User: The target is hemerythrin from Pseudomonadota. The site is a helical surface where aromatic side chains lie among acidic and basic ones, so a binder has to cover greasy rings while accommodating charges of both signs. How does a 91-residue minibinder cope as it is mutated?

Target: MAGLEWSDALSVGVEEIDEDHKKLVGMLNELDVAVAAGHGTEVVGDILESLFSYTAWHFRHEERLMQTYGDPKFLDHKAEHEHLIASAEQFQQQYTDGSLDVAEDLLPFLKQWLTTHILGTDKTTGTFLVREME

Starting binder: MKEYIYYYEVDKDGKTYKPLDLEIDPDKPDVKITTFKLKDAKDEDGNELDVAVSLLENDDGLYVEIEMPSLKKPLSDKELEKIMKRVLKKL

Predicted complex (target, then binder):
């Protein structure tokens, strides 16, 4: 699959959230490029750690926005975030153990997860937030 | 994964603060939250630093949660003080 690219179709209507998503897409593509170029485990591992750390922060950023404006779907959205964060911890352990296939397993999973989450749950949240922020 | 999250209690004057060892539970119903980003923040090496700030308010006081997702190592107390001065100016 070709690398994930930002397009306006991914926008959720909230600039702060869209900026986070653009950063995540960029980091995911950086990982893809580093793996394809055959970079060593330290370089790939650093990118992976940065990607998951930014993901965790981005999820809290969305959660804080939902709490600021009283989004009734906050708990369901947070639960979706918690599932990915738990997976990310397992992926980091697998990477450290040498058992993670970044190119064939991790990258396709993350690209599909991120796209599905943005176009589904995040768009719903973005619609709510736009109304409350006006 | 490495996360750098800092908590502070802010005095009623809005200008003095102290570190908080325990985080405030933002899920409690009495906590009012406001979140924003600081623009143009830099780490000690001059690299661009993402700084997210959440103001947490309950009956007991005002608290600040600061997150720096791009940070690779802890900031010095001096650099944290610079960030907090910018946060307090936004209050």
């Amino acid at each position: 699959m070709a690398g994930l690219e930002w397009s306006d179709a991914l926008s959720v209507g909230v600039e702060e959230i869209d900026e986070d998503h653009k950063k995540l897409v960029g980091m995911l593509n950086e990982l893809d490029v580093a793996v394809a170029a055959g970079h060593g485990t330290e370089v790939v591992g650093d990118i992976l750690e940065s990607l998951f750390s930014y993901t965790a922060w981005h999820f809290r950023h969305e959660e804080r926005l939902m709490q600021t404006y009283g989004d009734p779907k906050f708990l369901d959205h947070k639960a979706e975030h918690e599932h990915l964060i738990a997976s990310a911890e397992q992926f980091q352990q697998q990477y450290t153990d040498g058992s993670l296939d970044v190119a064939e397993d991790l990258l396709p999973f993350l690209k599909q997860w991120l796209t599905t989450h943005i176009l589904g749950t995040d768009k719903t949240t973005g619609t709510f937030l736009v109304r409350e922020m006006e | 994964m490495k996360e750098y999250i800092y908590y502070y209690e802010v005095d009623k004057d809005g200008k003095t603060y102290k570190p908080l060892d325990l985080e405030i539970d933002p899920d409690k119903p009495d906590v009012k939250i406001t979140t924003f980003k600081l623009k143009d923040a830099k780490d000690e090496d001059g690299n661009e630093l993402d700084v997210a700030v959440s103001l947490l308010e309950n009956d007991d006081g005002l608290y600040v949660e600061i997150e720096m997702p791009s940070l690779k190592k802890p900031l010095s107390d001096k650099e944290l003080e610079k960030i907090m001065k910018r946060v307090l100016k936004k209050l």

Expert: The structures and outcomes here all come from computation, so they are plausible predictions that no measurement has checked. At the start, the binder's strands and loops cover target W57 and form salt bridges with target D20, K23, R60 and R64. Each trial mutates the running best and is compared with it.

User: What is the verdict on K2F?

Expert: Detrimental, by prediction. Binder K2, in the N-terminal loop, hydrogen bonds to target S53 through its backbone. The phenylalanine variant cannot be placed reliably, so its contacts offer no explanation. K2 stays.

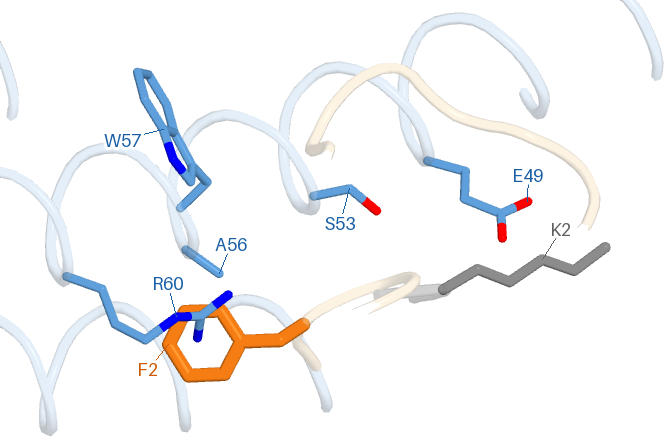
K2F overlaid on the earlier pose near target S53 and W57, with the old side chain gray, the new one orange and target residues blue. Dashes in these pictures mark polar contacts in a single prediction; the discussion ignores those that don't recur across predictions.

User: Which way does affinity move with I33V?

Expert: Upward, in the model. On binder strand 3, isoleucine rests against target R64 and Q67. Valine keeps the Q67 contact and the backbone hydrogen bond to target T68, so the smaller branched side chain may simply fit more easily. I33V is carried forward.

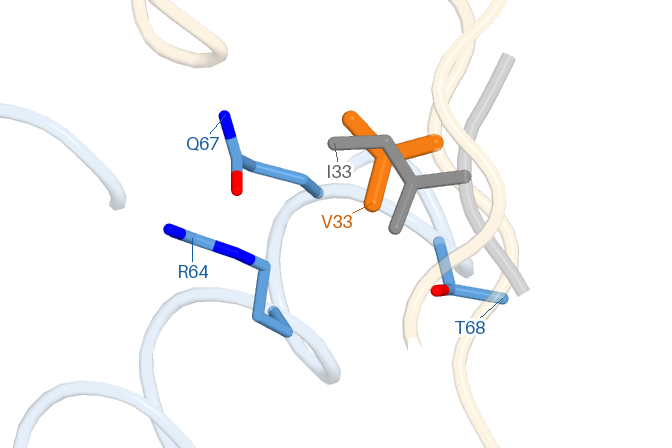
I33V beside target R64, Q67 and T68.

User: Describe the binding consequence of M1N.

Expert: Decline, predicted to be large. Binder M1 lies against target F52 and E89, and its backbone bonds to target Q92. With asparagine, no dependable binding arrangement emerges, perhaps because a short amide replaces a greasy chain.

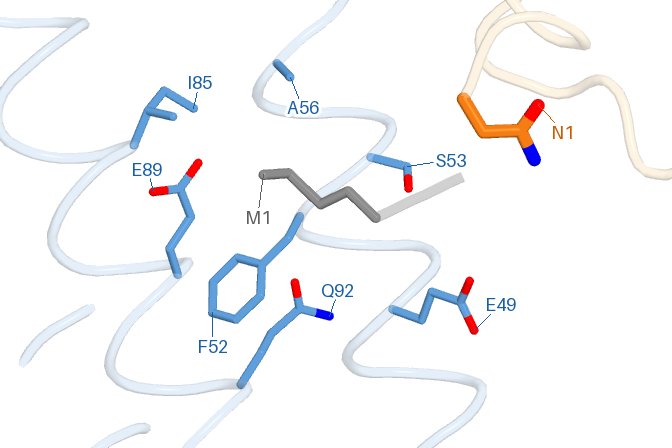
M1N overlaid on the earlier pose near target F52, E89 and Q92.

User: And the verdict on M1Q?

Expert: Strongly detrimental, as computed. Glutamine is nearer methionine in length, yet this binder's placement is also uncertain. The two amides together suggest that nonpolar character matters beside target F52. M1 stays.

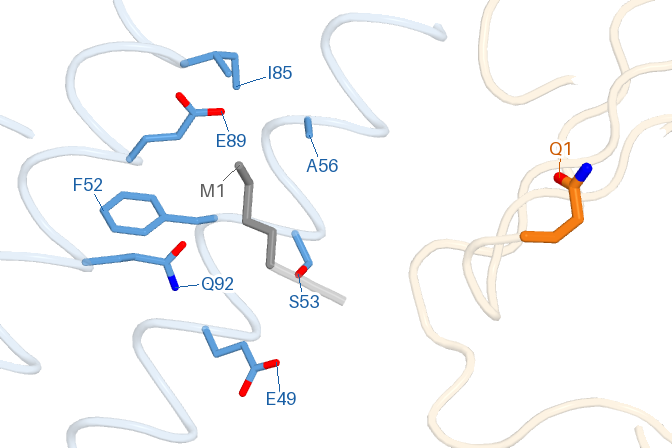
M1Q overlaid on the earlier pose near target F52, I85 and E89.

User: Where does E65D/E67Y take affinity?

Expert: Sharply downward, by prediction. On binder strand 5, E65 pairs with target R64, while E67 pairs with target R60 and leans on target W57. Shortening one acid and removing the other could disrupt both bridges, but the variant has no trustworthy pose, and neither mutation can be blamed alone.

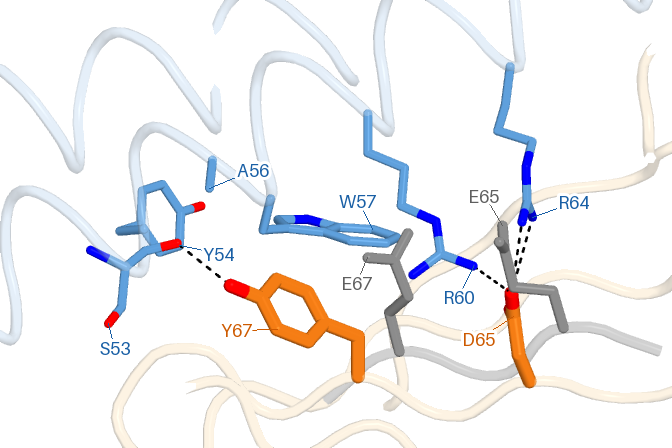
E65D/E67Y near target W57, R60 and R64.

User: A verdict on V33Y?

Expert: Decline, and a steep one in the model. Binder V33 sits against target Q67 with its backbone bonded to target T68. Tyrosine leaves the complex unresolved, so crowding by its ring is only an inference. V33 stays.

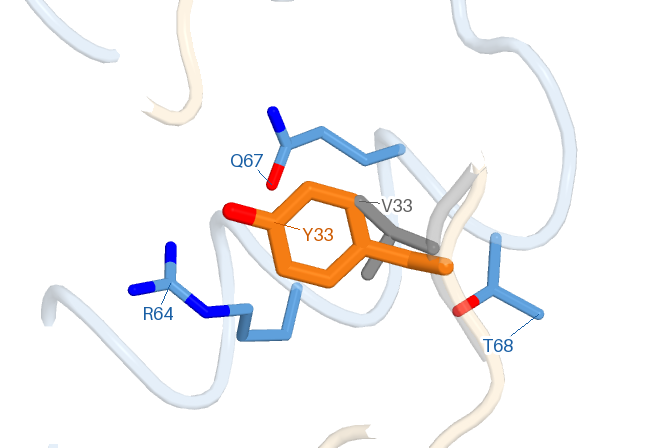
V33Y beside target R64, Q67 and T68.

User: What is the verdict on E3D?

Expert: Detrimental to predicted binding. Binder E3 reaches from its loop to form a salt bridge with target R60. Aspartate, one carbon shorter, finds no lasting partner, and the backbone bond from binder K2 to target S53 disappears. The loop seems to keep a charge without the benefit of pairing it.

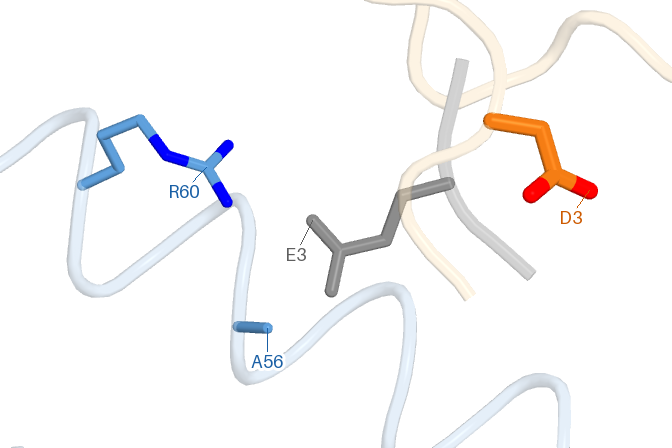
E3D near target A56 and R60.

User: Which direction does affinity take with E3N?

Expert: Upward, by a large predicted margin. Asparagine gives up the bridge to target R60 but hydrogen bonds to target S53 and touches target W57. Binder K2 loses its backbone bond, while binder K37 gains contacts with target E16 and E19. Since aspartate is about the same size, the neutral amide, able to donate hydrogen bonds, probably makes the difference. E3N joins I33V in the running best.

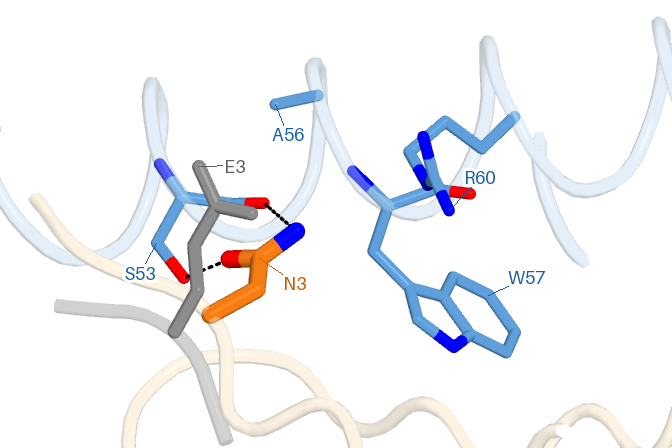
E3N among target S53, W57 and R60.

User: Sum up the effect of D27Q on binding.

Expert: Essentially none is predicted. Binder loop residue D27 hydrogen bonds to target Q67, touches target F74 and pairs with target K78. Glutamine retains only the F74 contact, and binder P26 trades its bond to target Q67 for packing. Those polar links appear dispensable, though D27 stays.

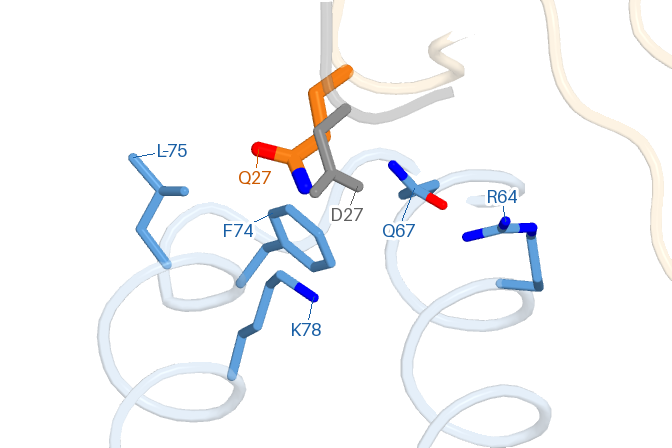
D27Q near target Q67, F74 and K78.

User: Verdict on P26S?

Expert: Neutral, as modelled. Binder P26 rests on target R64, whereas serine hydrogen bonds to it, and both make a backbone bond to target Q67. Neighboring binder D27 loses its own bond to that glutamine, so gain and loss may cancel. Proline remains.

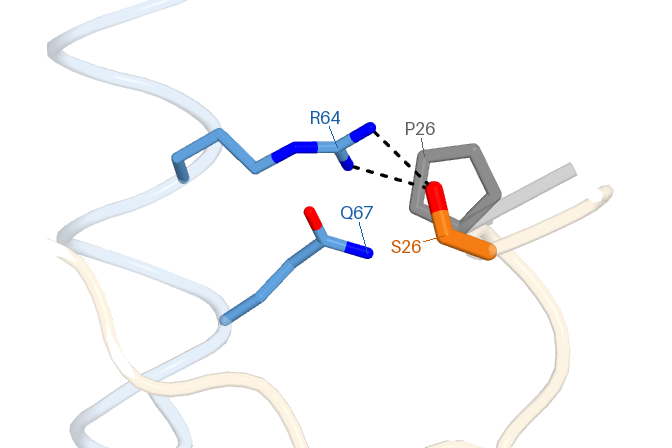
P26S beside target R64 and Q67.

User: Which way does affinity go with E65A/P69E?

Expert: Downward, in the prediction. Alanine removes the bridges from binder E65 to target R60 and R64. Glutamate at loop position 69 still covers target Y54 and W57, but binder M1, D27 and E67 each lose some packing. The missing bridges are a plausible cause, although the two mutations are not separated.

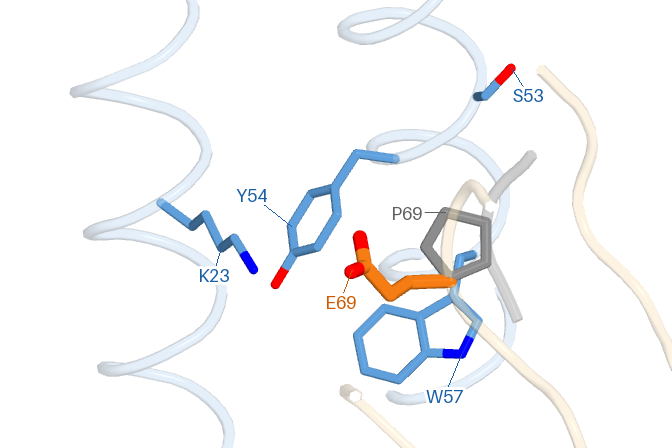
P69E near target Y54 and W57.

User: What follows from D50G/M68Q?

Expert: Decline, according to the model. Binder loop residue D50 pairs with target K23 and lies against target Y54 and W57; glycine merely grazes W57. Binder position 68 hardly meets the target in either form, and binder V33 loses its bond to target T68. Losing the aspartate may be the cost, but M68Q could contribute.

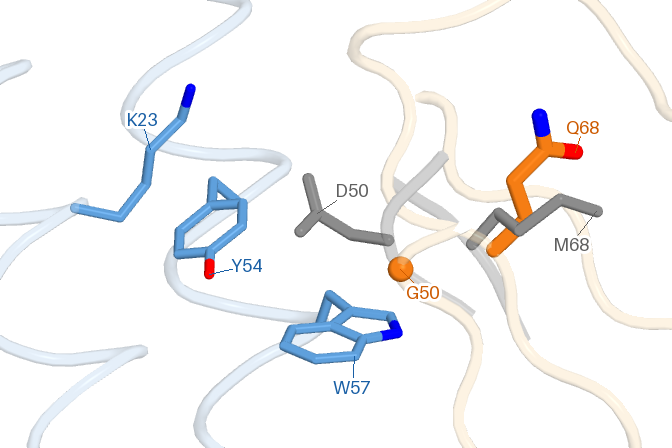
D50G/M68Q near target K23, Y54 and W57.

User: How is P69S judged?

Expert: Neutral, by prediction. Serine keeps proline's contact with target W57 but not with target Y54. Binder K39 gains a bridge to target E19, while binder N3 loses its hydrogen bond to target S53 and binder M1 leaves target F52. The proline ring seems inessential, but the running best is unchanged.

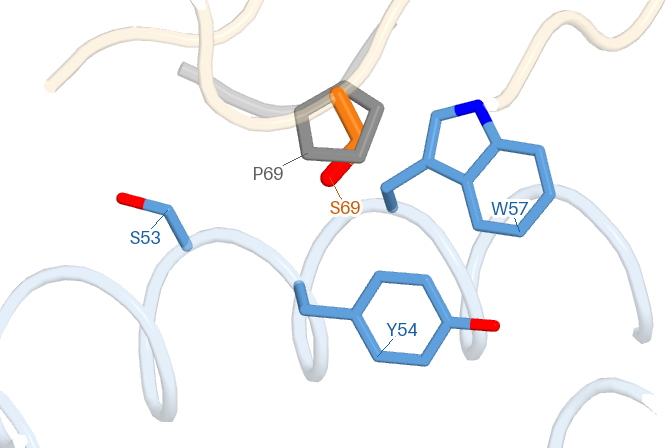
P69S beside target S53, Y54 and W57.

User: Where does affinity head with N3G/D27F?

Expert: Far downward, as computed. The pair removes the binder's amide at target S53 and its acid at target K78, and no convincing complex results. Because D27Q is tolerated, losing N3 is a reasonable suspect, but the bulky phenylalanine could also be responsible.

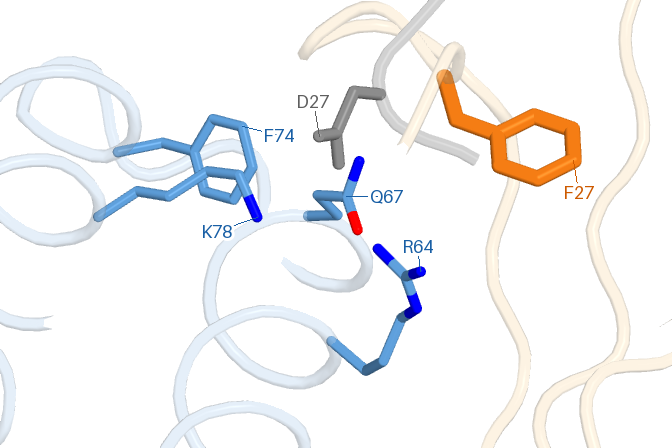
D27F near target Q67, F74 and K78.

User: Give a verdict on M68V/S70M.

Expert: Improvement, in predicted binding. At binder loop position 70, methionine gives up serine's side-chain bond to target S53, keeps the backbone bond, and spreads over target M27, S50 and Y54. Binder position 68, on strand 5, still only brushes target W57. Among other shifts, binder M1 leaves target F52 and bonds through its backbone to target E49. The added nonpolar packing probably helps, though neither mutation is tested alone. Both are carried forward.

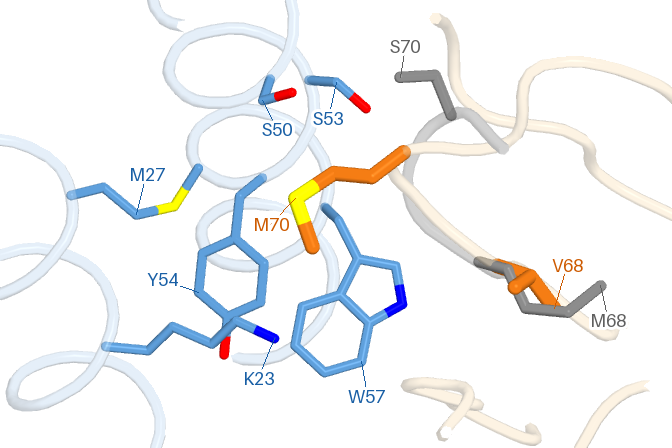
M68V/S70M near target M27, S50, Y54 and W57.

User: What is the verdict on V33R/K37R?

Expert: Strongly detrimental, in the model. Binder R33 adds a hydrogen bond to target Q67 but brings a positive charge close to target R64. Further along strand 3, binder R37 keeps target D20 and W57 but loses lysine's contacts with target E16, E19 and H61. Repulsion and a poorer fit to the acidic patch may both count.

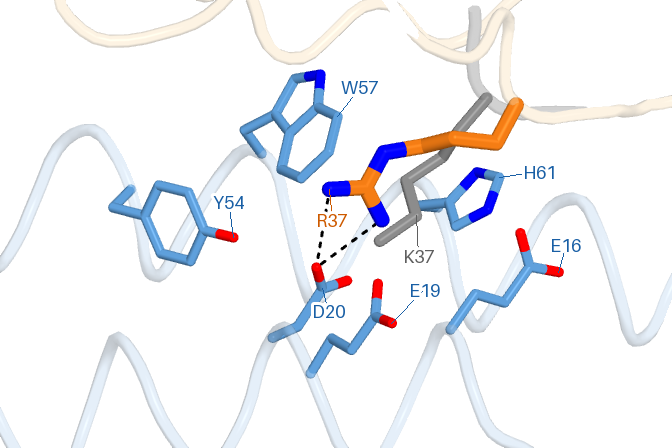
K37R among target E16, E19, D20 and W57.

User: Which way does K2E move affinity?

Expert: Nowhere; the predicted affinity stays about level. Lysine and glutamate alike only skim target S53, so charge at binder position 2 appears to matter little in this design. K2 is retained.

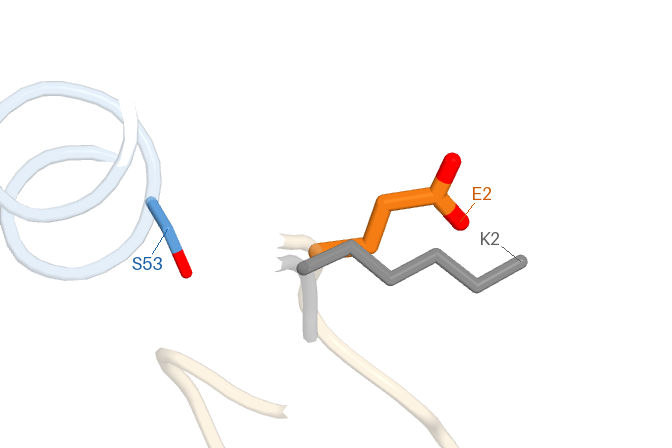
K2E beside target S53.

User: Describe the consequence of K37S/D50Q.

Expert: Decline is the prediction. Binder S37 hydrogen bonds to target E16 but lacks lysine's bridges to target E19 and D20 and its packing against target W57 and H61. Binder Q50 replaces the bridge to target K23 with hydrogen bonds to target D20, K23 and Y54. Neutral bonds apparently fail to make up for the charge pairs, though each mutation's share is unknown.

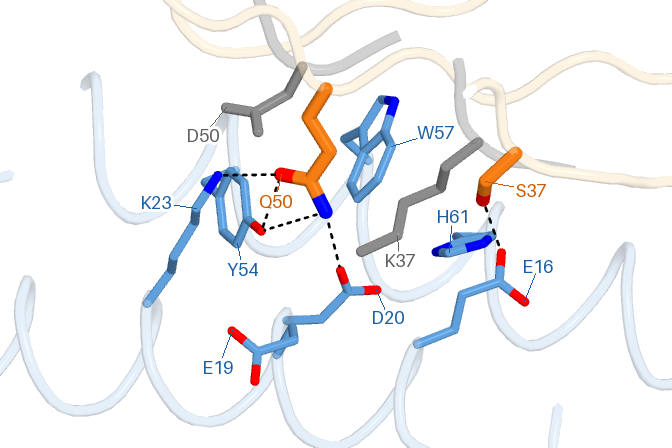
K37S/D50Q near target E16, D20, K23 and Y54.

User: Which design ranks best overall?

Expert: The one carrying E3N/I33V/M68V/S70M. It is predicted to bind far better than the start, with a confidently modelled interface.

Its sequence: MKNYIYYYEVDKDGKTYKPLDLEIDPDKPDVKVTTFKLKDAKDEDGNELDVAVSLLENDDGLYVEIEVPMLKKPLSDKELEKIMKRVLKKL

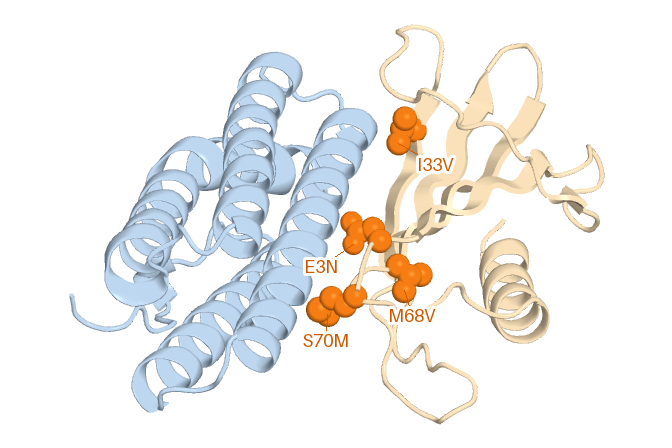
The whole final complex, with the target pale blue, the binder pale orange and side chains that differ from the start as orange spheres.

User: So what does this target want from a binder?

Expert: The predictions favor packing over target W57 and Y54, surrounded by matched charges. Binder A52, E67 and P69 cover that aromatic center, and binder M70 extends the cover to target M27. Binder K37 serves the acidic target E19 and D20, while binder acids D50, E65 and E67 meet target K23, R64 and R60 respectively. Support for M70 and those charges comes from paired mutations, so their individual worth is less certain.

Single mutations favor a neutral amide at binder position 3 beside target S53, a compact valine at 33 with its backbone bonded to target T68, and methionine over an amide at 1. Binder positions 26 and 69 tolerate serine, 27 glutamine and 2 glutamate. The predictions argue against aromatic bulk at 2 or 33 and an acid at 3, and more tentatively against placing a positive charge beside target R64 or shortening and neutralizing the salt-bridging side chains at 37, 50, 65 and 67.